Biochemist: A lone tryptophan stands out at this site on the nucleoside diphosphate kinase regulator from Solimonas, among helices, strands and loops.

The target sequence is: MSRALRPAPPLLIERGQYERLRAVALAALDALPELAGTLLDEIERATLVGADALPADVVALGRAVRYQDEASGAIRSVRVVLPHEADPATQRISVLTPVGAALIGLREAQRMPWTLNGETRVLSVLRVGELS

The starting design, an 88-residue minibinder, is: SKDEDEELAQLILNLIASFIFKKELSEESKEYIKRLMKRIYKIFEESTAKEMLEKFKELRDEAIKEGNKDAVELLEKVIELIKEFLSQ

Co-folded model of the target and the binder:
Amino acid sequence: MSRALRPAPPLLIERGQYERLRAVALAALDALPELAGTLLDEIERATLVGADALPADVVALGRAVRYQDEASGAIRSVRVVLPHEADPATQRISVLTPVGAALIGLREAQRMPWTLNGETRVLSVLRVGELS
Amino acid sequence: SKDEDEELAQLILNLIASFIFKKELSEESKEYIKRLMKRIYKIFEESTAKEMLEKFKELRDEAIKEGNKDAVELLEKVIELIKEFLSQ
């Protein structure tokens, strides 16, 4: 029996951002039920923290994050944003995408397993915050 | 490549998510887009970036035939995104 089965990594979300994320997911349920539902499931299991209590190394809306797709080795730098703020030219990706939903609330060094259409994807958070 | 195919798919999803939040969509259009997404995920699973262009044109032609103007607008934006991606 699988005794090494680990639960999904713990998530930390600031309470105000949680409310914004929940509103976005609920608004998208009619048109994008799979993405919205996945986002809802993730944020509802999160530990909520107050303003100014979110550690700097946690992925949050608007923070720069560098992550690795472990299957390909590709390393990318993005900011996870609300859908209307998405802009590929400035590496802003919507939280209503598979990568955006997988990243929100993760902490540096955490890994997030993800399965889409039978394919397993693992994202590793390498760095949160400005890289200057 | 597989990385390019996935990158294009993420860009397309990014565009779709932005579209539904920038437009006031009727319930009919939301239902149409919901059904469309099922087809789109299958395209992502089965197609290279190069093959996606023609498949999305087919989806757009169907939306024109069914008269859903919001879906047509969305799919035309997706087609343009794919063309720009492939020209790089």

Structural biologist: Every structure and binding outcome here comes from computation, not measurement. The binder presents its first two helices to the target. Each trial alters the baseline, meaning the best design so far, and is compared with it.

Biochemist: Which way do A17F, K22H and Y41F shift affinity?

Structural biologist: Sharply downward, the prediction says. The binder's Ala17 just grazes the target's Leu32, Pro83, Ser94 and Leu96, its Lys22 rests on target His84, and its Tyr41 skims Glu34 and Leu35. The variant has no reliable placement. Phenylalanine may overfill the space at 17, but any of the changes could be responsible.

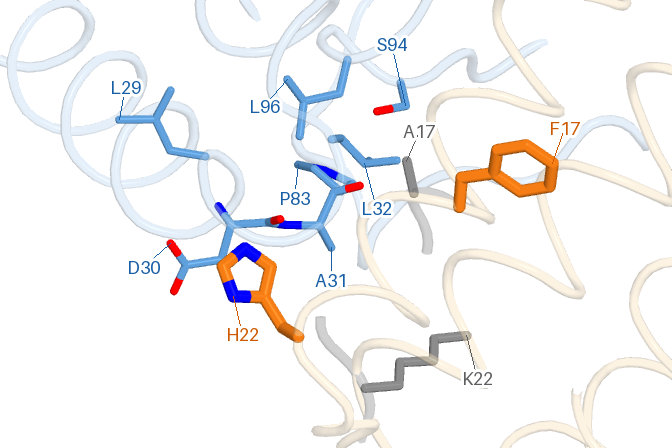
A17F and K22H are overlaid on the baseline pose near target Leu32, Pro83, Ser94 and Leu96, with old side chains gray, new ones orange and target residues blue. Each close-up shows one of several predicted models, with close polar atoms joined by dashes; only those that persist from model to model count as bonds in the text.

Biochemist: What's the verdict on N14L with K22H?

Structural biologist: Unfavorable, with much weaker predicted binding. The binder's Asn14, on helix 1, hydrogen-bonds to the target's Ser94 backbone and lies against Thr97. Leucine's side chain cannot make that bond, and no convincing pose emerges, though K22H again clouds the cause.

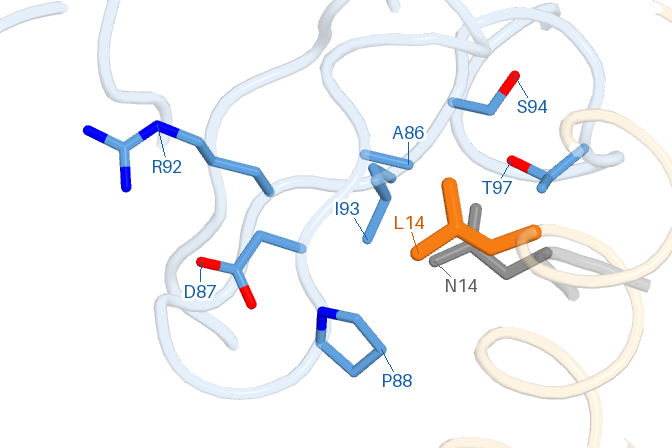
N14L is shown beside target Ile93, Ser94 and Thr97.

Biochemist: Suppose E7D and A71V go in. What happens?

Structural biologist: Predicted binding increases, and this becomes the baseline. The binder's Glu7 has no lasting contact, whereas Asp7 forms a salt bridge with target Arg76, perhaps because the shorter chain positions its charge better. Binder Ile33 also settles against target Ala31. Position 71, on helix 4, has no steady contact either way, although an indirect contribution remains possible.

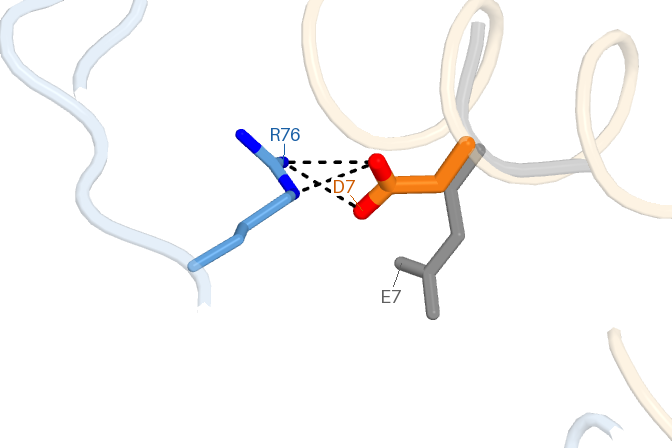
E7D is shown with target Arg76.

Biochemist: Is the K22S, M37I variant a weaker or stronger partner?

Structural biologist: Weaker, by prediction. Serine at binder position 22 gives up the lysine's packing on target His84, presumably for lack of reach. On helix 2, Ile37 meets target Leu32 as methionine does, but binder Lys30 loses touch with Ala31.

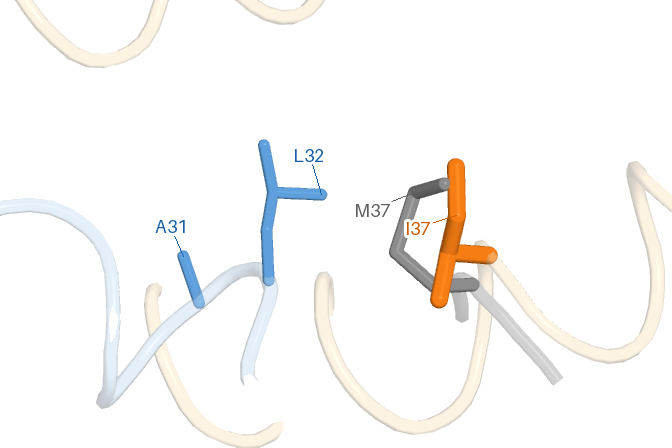
M37I is shown near target Ala31 and Leu32.

Biochemist: For D7K with K22R, what is the direction of any change?

Structural biologist: Downward: modelled binding deteriorates. Binder Lys7 only brushes target Arg76, replacing a salt bridge with like charges. Binder Arg22 keeps the packing on His84 and adds a hydrogen bond to its backbone, and binder Asp3 takes up Arg76. Those gains apparently fall short.

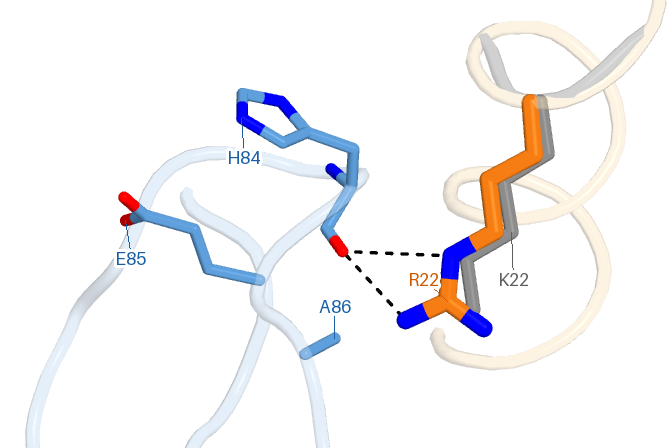
K22R is shown beside target His84, Glu85 and Ala86.

Biochemist: Would D7P, L13F and F21Y help or hurt?

Structural biologist: Hurt badly, in the prediction. Binder Pro7 touches target Arg76 without a charge to pair with it, and proline can distort a helix. Phe13 adds target Thr97 to leucine's contact with Pro98. Phe21 nestles among target Val24, Ala27, Ala28, Pro83 and Leu96, while Tyr21 keeps Val24 and Pro83 and otherwise meets His84. Its hydroxyl may suit that nonpolar pocket poorly. The loss comes despite new packing of binder Asn14 on Ala86 and Ala17 on Leu96.

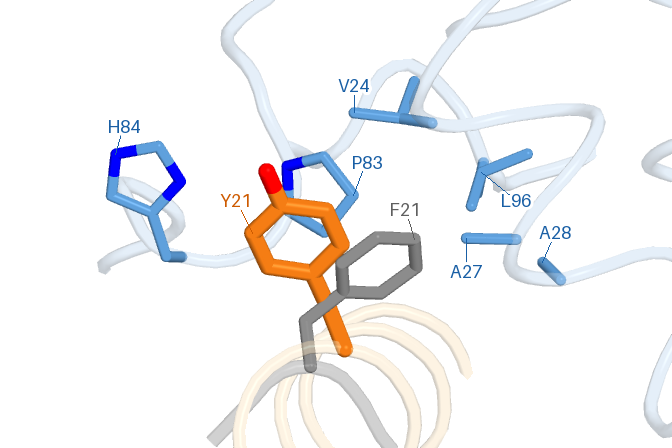
F21Y is shown among target Val24, Ala27, Ala28, Pro83, His84 and Leu96.

Biochemist: Where do L13Q, I20R and K22R send affinity?

Structural biologist: Steeply down, as computed, with no trustworthy pose. The binder's Leu13 covers target Pro98, and its Ile20 covers Ala28, Ala31 and Leu32. Polar or charged replacements plausibly fit these greasy surfaces poorly. Arg22 still allows docking when paired with D7K, so I suspect the other changes more.

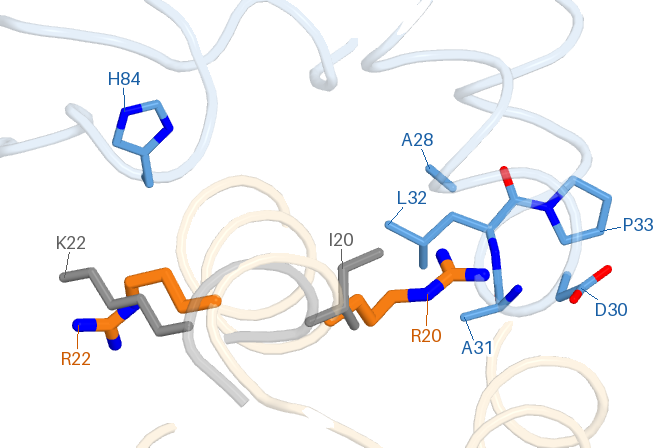
I20R and K22R are overlaid on the baseline pose near target Ala28, Ala31, Leu32 and His84.

Biochemist: How do you judge N14Y with E27K?

Structural biologist: Very unfavorable for predicted binding. Binder Glu27 sits near target Asp30, so lysine might relieve a repulsion, yet the variant finds no dependable placement. Tyrosine removes the small amide with which binder Asn14 bonds to the Ser94 backbone. Alongside N14L, that suggests asparagine matters, though neither trial isolates it.

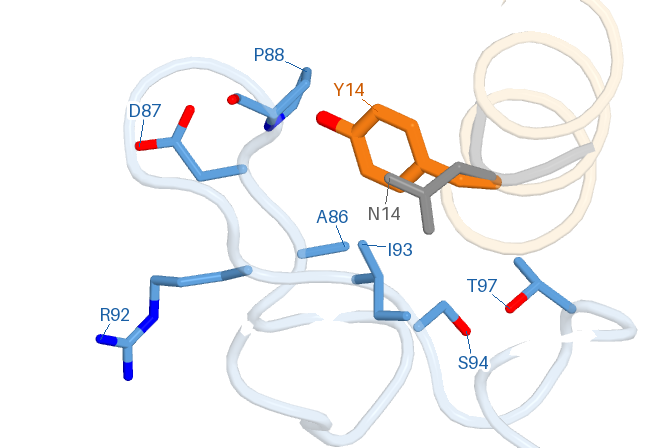
N14Y is shown near target Pro88, Ser94 and Thr97.

Biochemist: And if D7K and K34L are introduced?

Structural biologist: Predicted binding falls a long way, and the pose becomes uncertain. The binder again surrenders Asp7's bridge to target Arg76, while leucine replaces the Lys34 lying on target Pro33. The earlier D7K variant still docks, so branched bulk at 34 may add trouble, or Arg22 may be the cushion missing here.

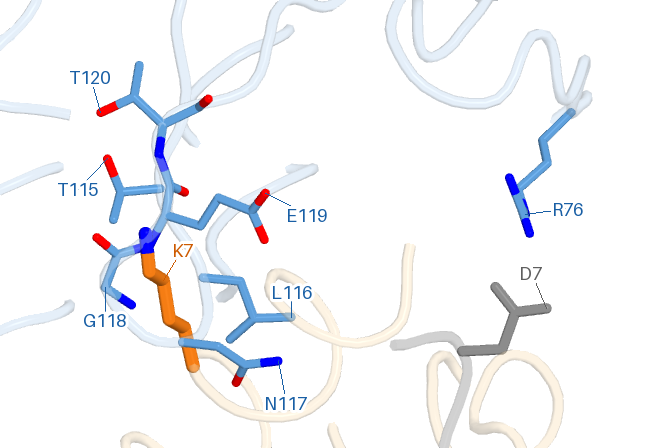
D7K is overlaid on the baseline pose, with target Arg76 and the stretch from Thr115 to Thr120.

Biochemist: Do K22H, K30V and M37Y make a stronger or weaker partner?

Structural biologist: A far weaker one, the model suggests, without a credible pose. The binder's Lys30 lies along target Asp30 and Ala31, and its Met37 against Leu32. Valine loses reach and charge, and tyrosine puts a rigid ring where a flexible chain sits. Either could cost, as could losing Lys22 from target His84.

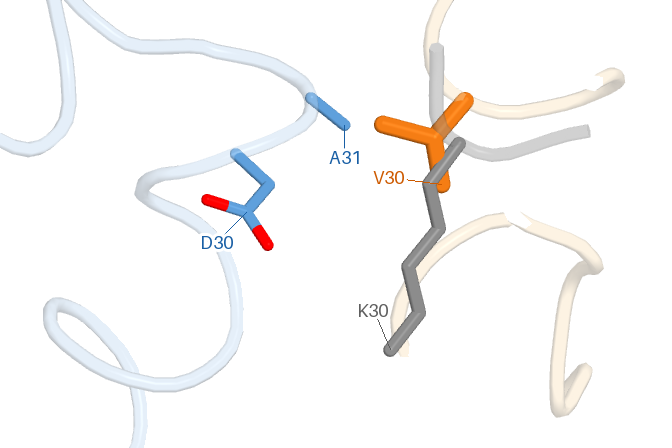
K30V is shown beside target Asp30 and Ala31.

Biochemist: In which direction do K2S, K30Q and E45W move binding?

Structural biologist: Strongly downward, by prediction. Binder Ser2 loses a faint contact with target Glu119, Gln30 keeps lysine's packing on Asp30 and Ala31, and Trp45 spreads from Asn117 onto Gly118 and Glu119. Binder Glu27 even stops crowding target Asp30. The contacts don't explain so large a drop, though removing positive charges near target acids might contribute.

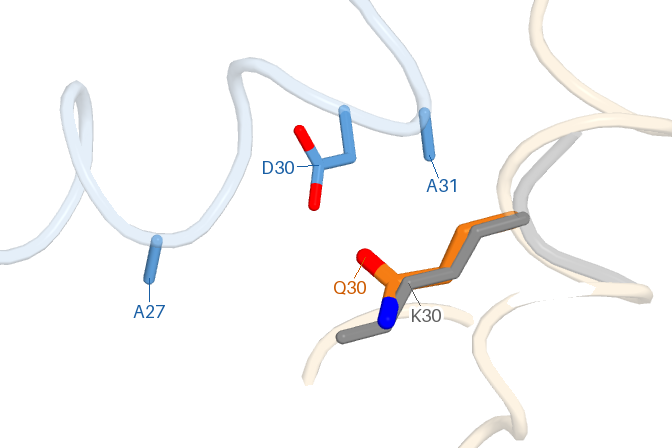
K30Q is shown with target Ala27, Asp30 and Ala31.

Biochemist: Do Q10L and A17T help or hurt?

Structural biologist: They help predicted binding, and both join the baseline. Binder Gln10 hydrogen-bonds to target Thr97 and touches Val99; Leu10 gives up that bond and packs against Val99 and Trp114, a good nonpolar match. Where alanine hardly makes contact, Thr17 packs on target Leu32 and Leu96 and hydrogen-bonds to Ser94. Its methyl and hydroxyl seem suited to a small, mixed pocket. Binder Glu6 also reaches Leu116, and Ser18 bonds to the Pro83 backbone. The credit can't be divided.

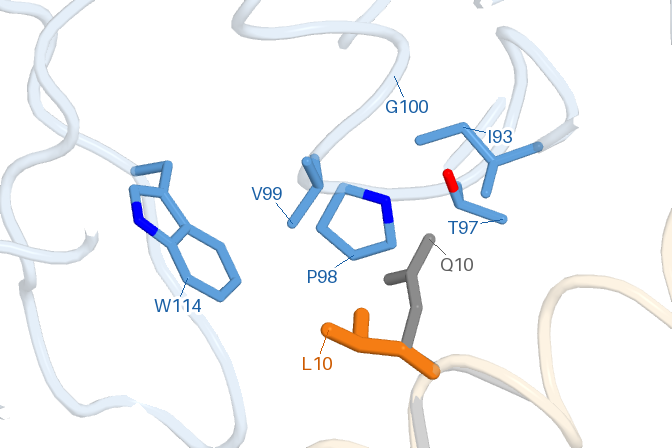
Q10L is shown near target Thr97, Val99 and Trp114.

Biochemist: Which way does affinity go with K22N and Y41I?

Structural biologist: Far down in the prediction, with no settled pose. Asparagine is shorter than the binder's Lys22 and may miss target His84. Binder Tyr41 only skirts target Leu35 and Asn117, so its contacts explain little; it might support the binder's own fold.

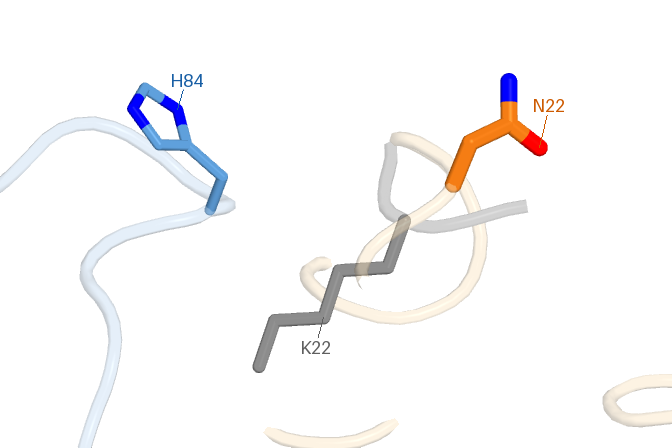
K22N is shown with target His84.

Biochemist: What's the verdict on D3E with Y41L?

Structural biologist: Unfavorable: predicted binding is much weaker, and the placement unreliable. Binder Asp3 scarcely reaches target Ser72, and glutamate preserves its charge. Suspicion therefore falls on losing binder Tyr41, since its replacements all accompany large drops, but always in company with other changes.

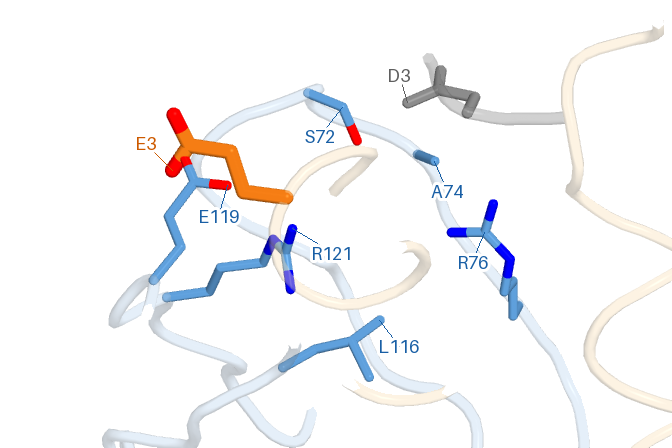
D3E is overlaid on the baseline pose near target Ser72, Arg76, Glu119 and Arg121.

Biochemist: Say M37K and E45A go in. What follows?

Structural biologist: Modelled binding decreases greatly, and no clear pose remains. Lysine brings a charge to where binder Met37 covers target Leu32, a likely mismatch. Binder Glu45 makes only glancing contact with target Asn117 in this baseline, so its loss seems the lesser suspect.

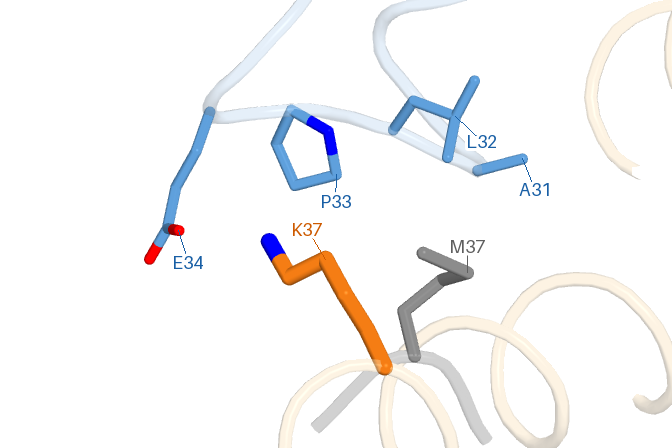
M37K is shown beside target Ala31, Leu32, Pro33 and Glu34.

Biochemist: Is the E6I, I20V, K34A variant weaker or stronger?

Structural biologist: Stronger, by prediction, and it becomes the baseline. Binder Glu6 bridges to target Arg121 but sits near the acidic Asp69 and Glu119. Ile6 sheds both bridge and repulsion, packing on Trp114, Leu116, Asn117 and Arg121. Val20 keeps target Ala31 and Leu32 while releasing Ala28. Ala34 retains Pro33 and adds Ala31, including a backbone-to-backbone hydrogen bond, so smaller side chains may allow a closer approach.

Elsewhere, binder Asp3 pairs with Arg121, and Ala9 and Leu13 meet Leu116, while the Lys2 bridge to Glu119 and the Ser18 bond to Pro83 disappear. The gain belongs to the whole set.

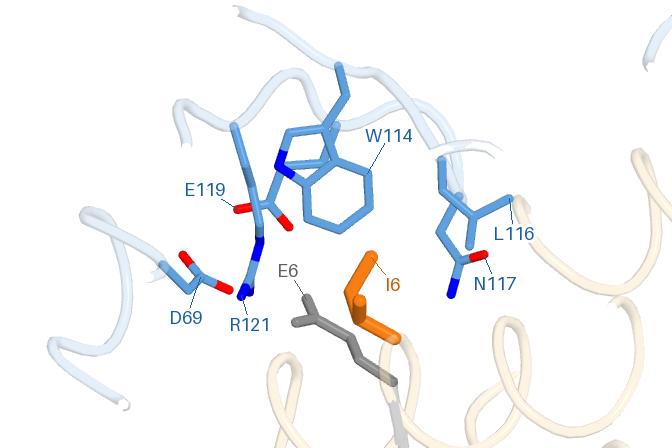
E6I is shown among target Asp69, Trp114, Leu116, Asn117, Glu119 and Arg121.

Biochemist: For D5E with L11M, does binding move in either direction?

Structural biologist: No real change is predicted, so the baseline stays. Binder position 5 keeps its backbone hydrogen bond to target Asn117, which plausibly tolerates either acid. Met11 loses leucine's contact with target Pro88, and binder Lys38 loses its bridge to target Glu34, apparently at little net cost.

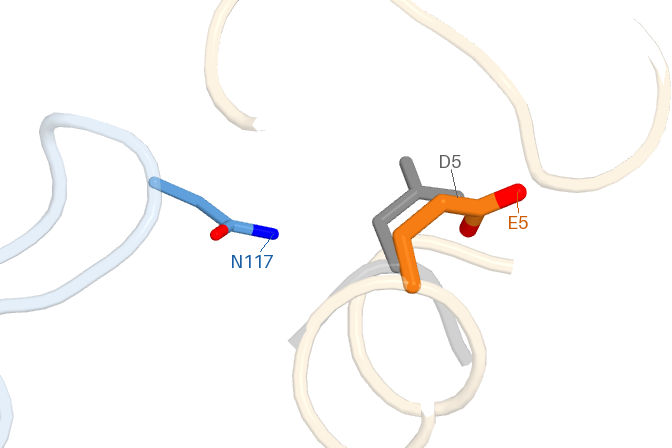
D5E is shown with target Asn117.

Biochemist: Would L11Y and E45Q help or hurt?

Structural biologist: Neither, really, in the prediction, and they aren't kept. Binder Tyr11 rests on target Pro88 as leucine does, while Gln45 keeps Asn117 but lets go of Gly118. Both positions seem to allow some variation.

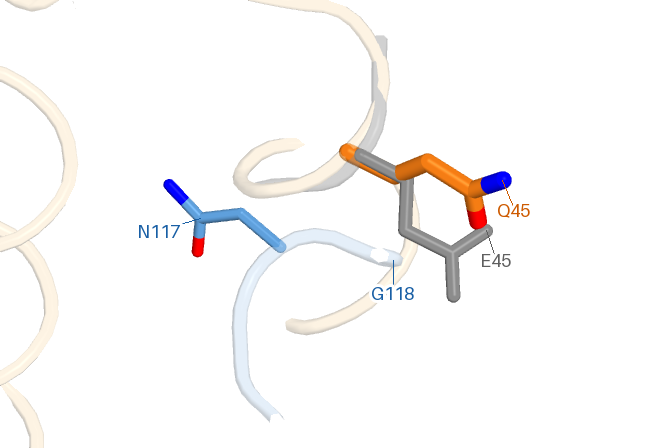
E45Q is shown beside target Asn117 and Gly118.

Biochemist: Which design comes out best overall?

Structural biologist: The one carrying E6I, E7D, Q10L, A17T, I20V, K34A and A71V. Its predicted binding is far better than the starting design's, and its modelled interface is confident.

Its sequence is: SKDEDIDLALLILNLITSFVFKKELSEESKEYIARLMKRIYKIFEESTAKEMLEKFKELRDEAIKEGNKDVVELLEKVIELIKEFLSQ

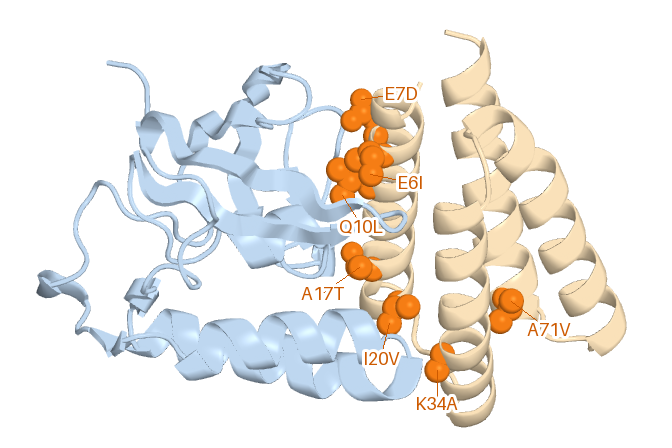
The final complex has the target in pale blue and the binder in pale orange, with side chains that differ from the start as orange spheres.

Biochemist: So what does this target want from a binder?

Structural biologist: The predictions favor a first helix combining nonpolar packing with well-placed polar groups. The binder's Ile6, Leu10 and Leu13 cover the target patch of Pro98, Val99, Trp114 and Leu116. Its Val20 lies on Ala31 and Leu32, and Phe21 fills the pocket around Val24 and Leu96. Aspartates at binder positions 3 and 7 meet target Arg121 and Arg76, Asn14 and Thr17 hydrogen-bond to Ser94, and Lys22 reaches His84. On helix 2, the models favor Lys30 by target Asp30, a small residue at 34, Met37 against Leu32, and keeping Tyr41. Binder positions 5 and 11 look more forgiving.

They disfavor lysine or proline at binder position 7, replacing Asn14, large rings at 17 or 37, tyrosine at 21, shorter side chains at 22, and polar or charged groups at 13, 20 or 37. Each of those preferences is inferred from changes made in combination, and whether any of these designs really binds is unknown.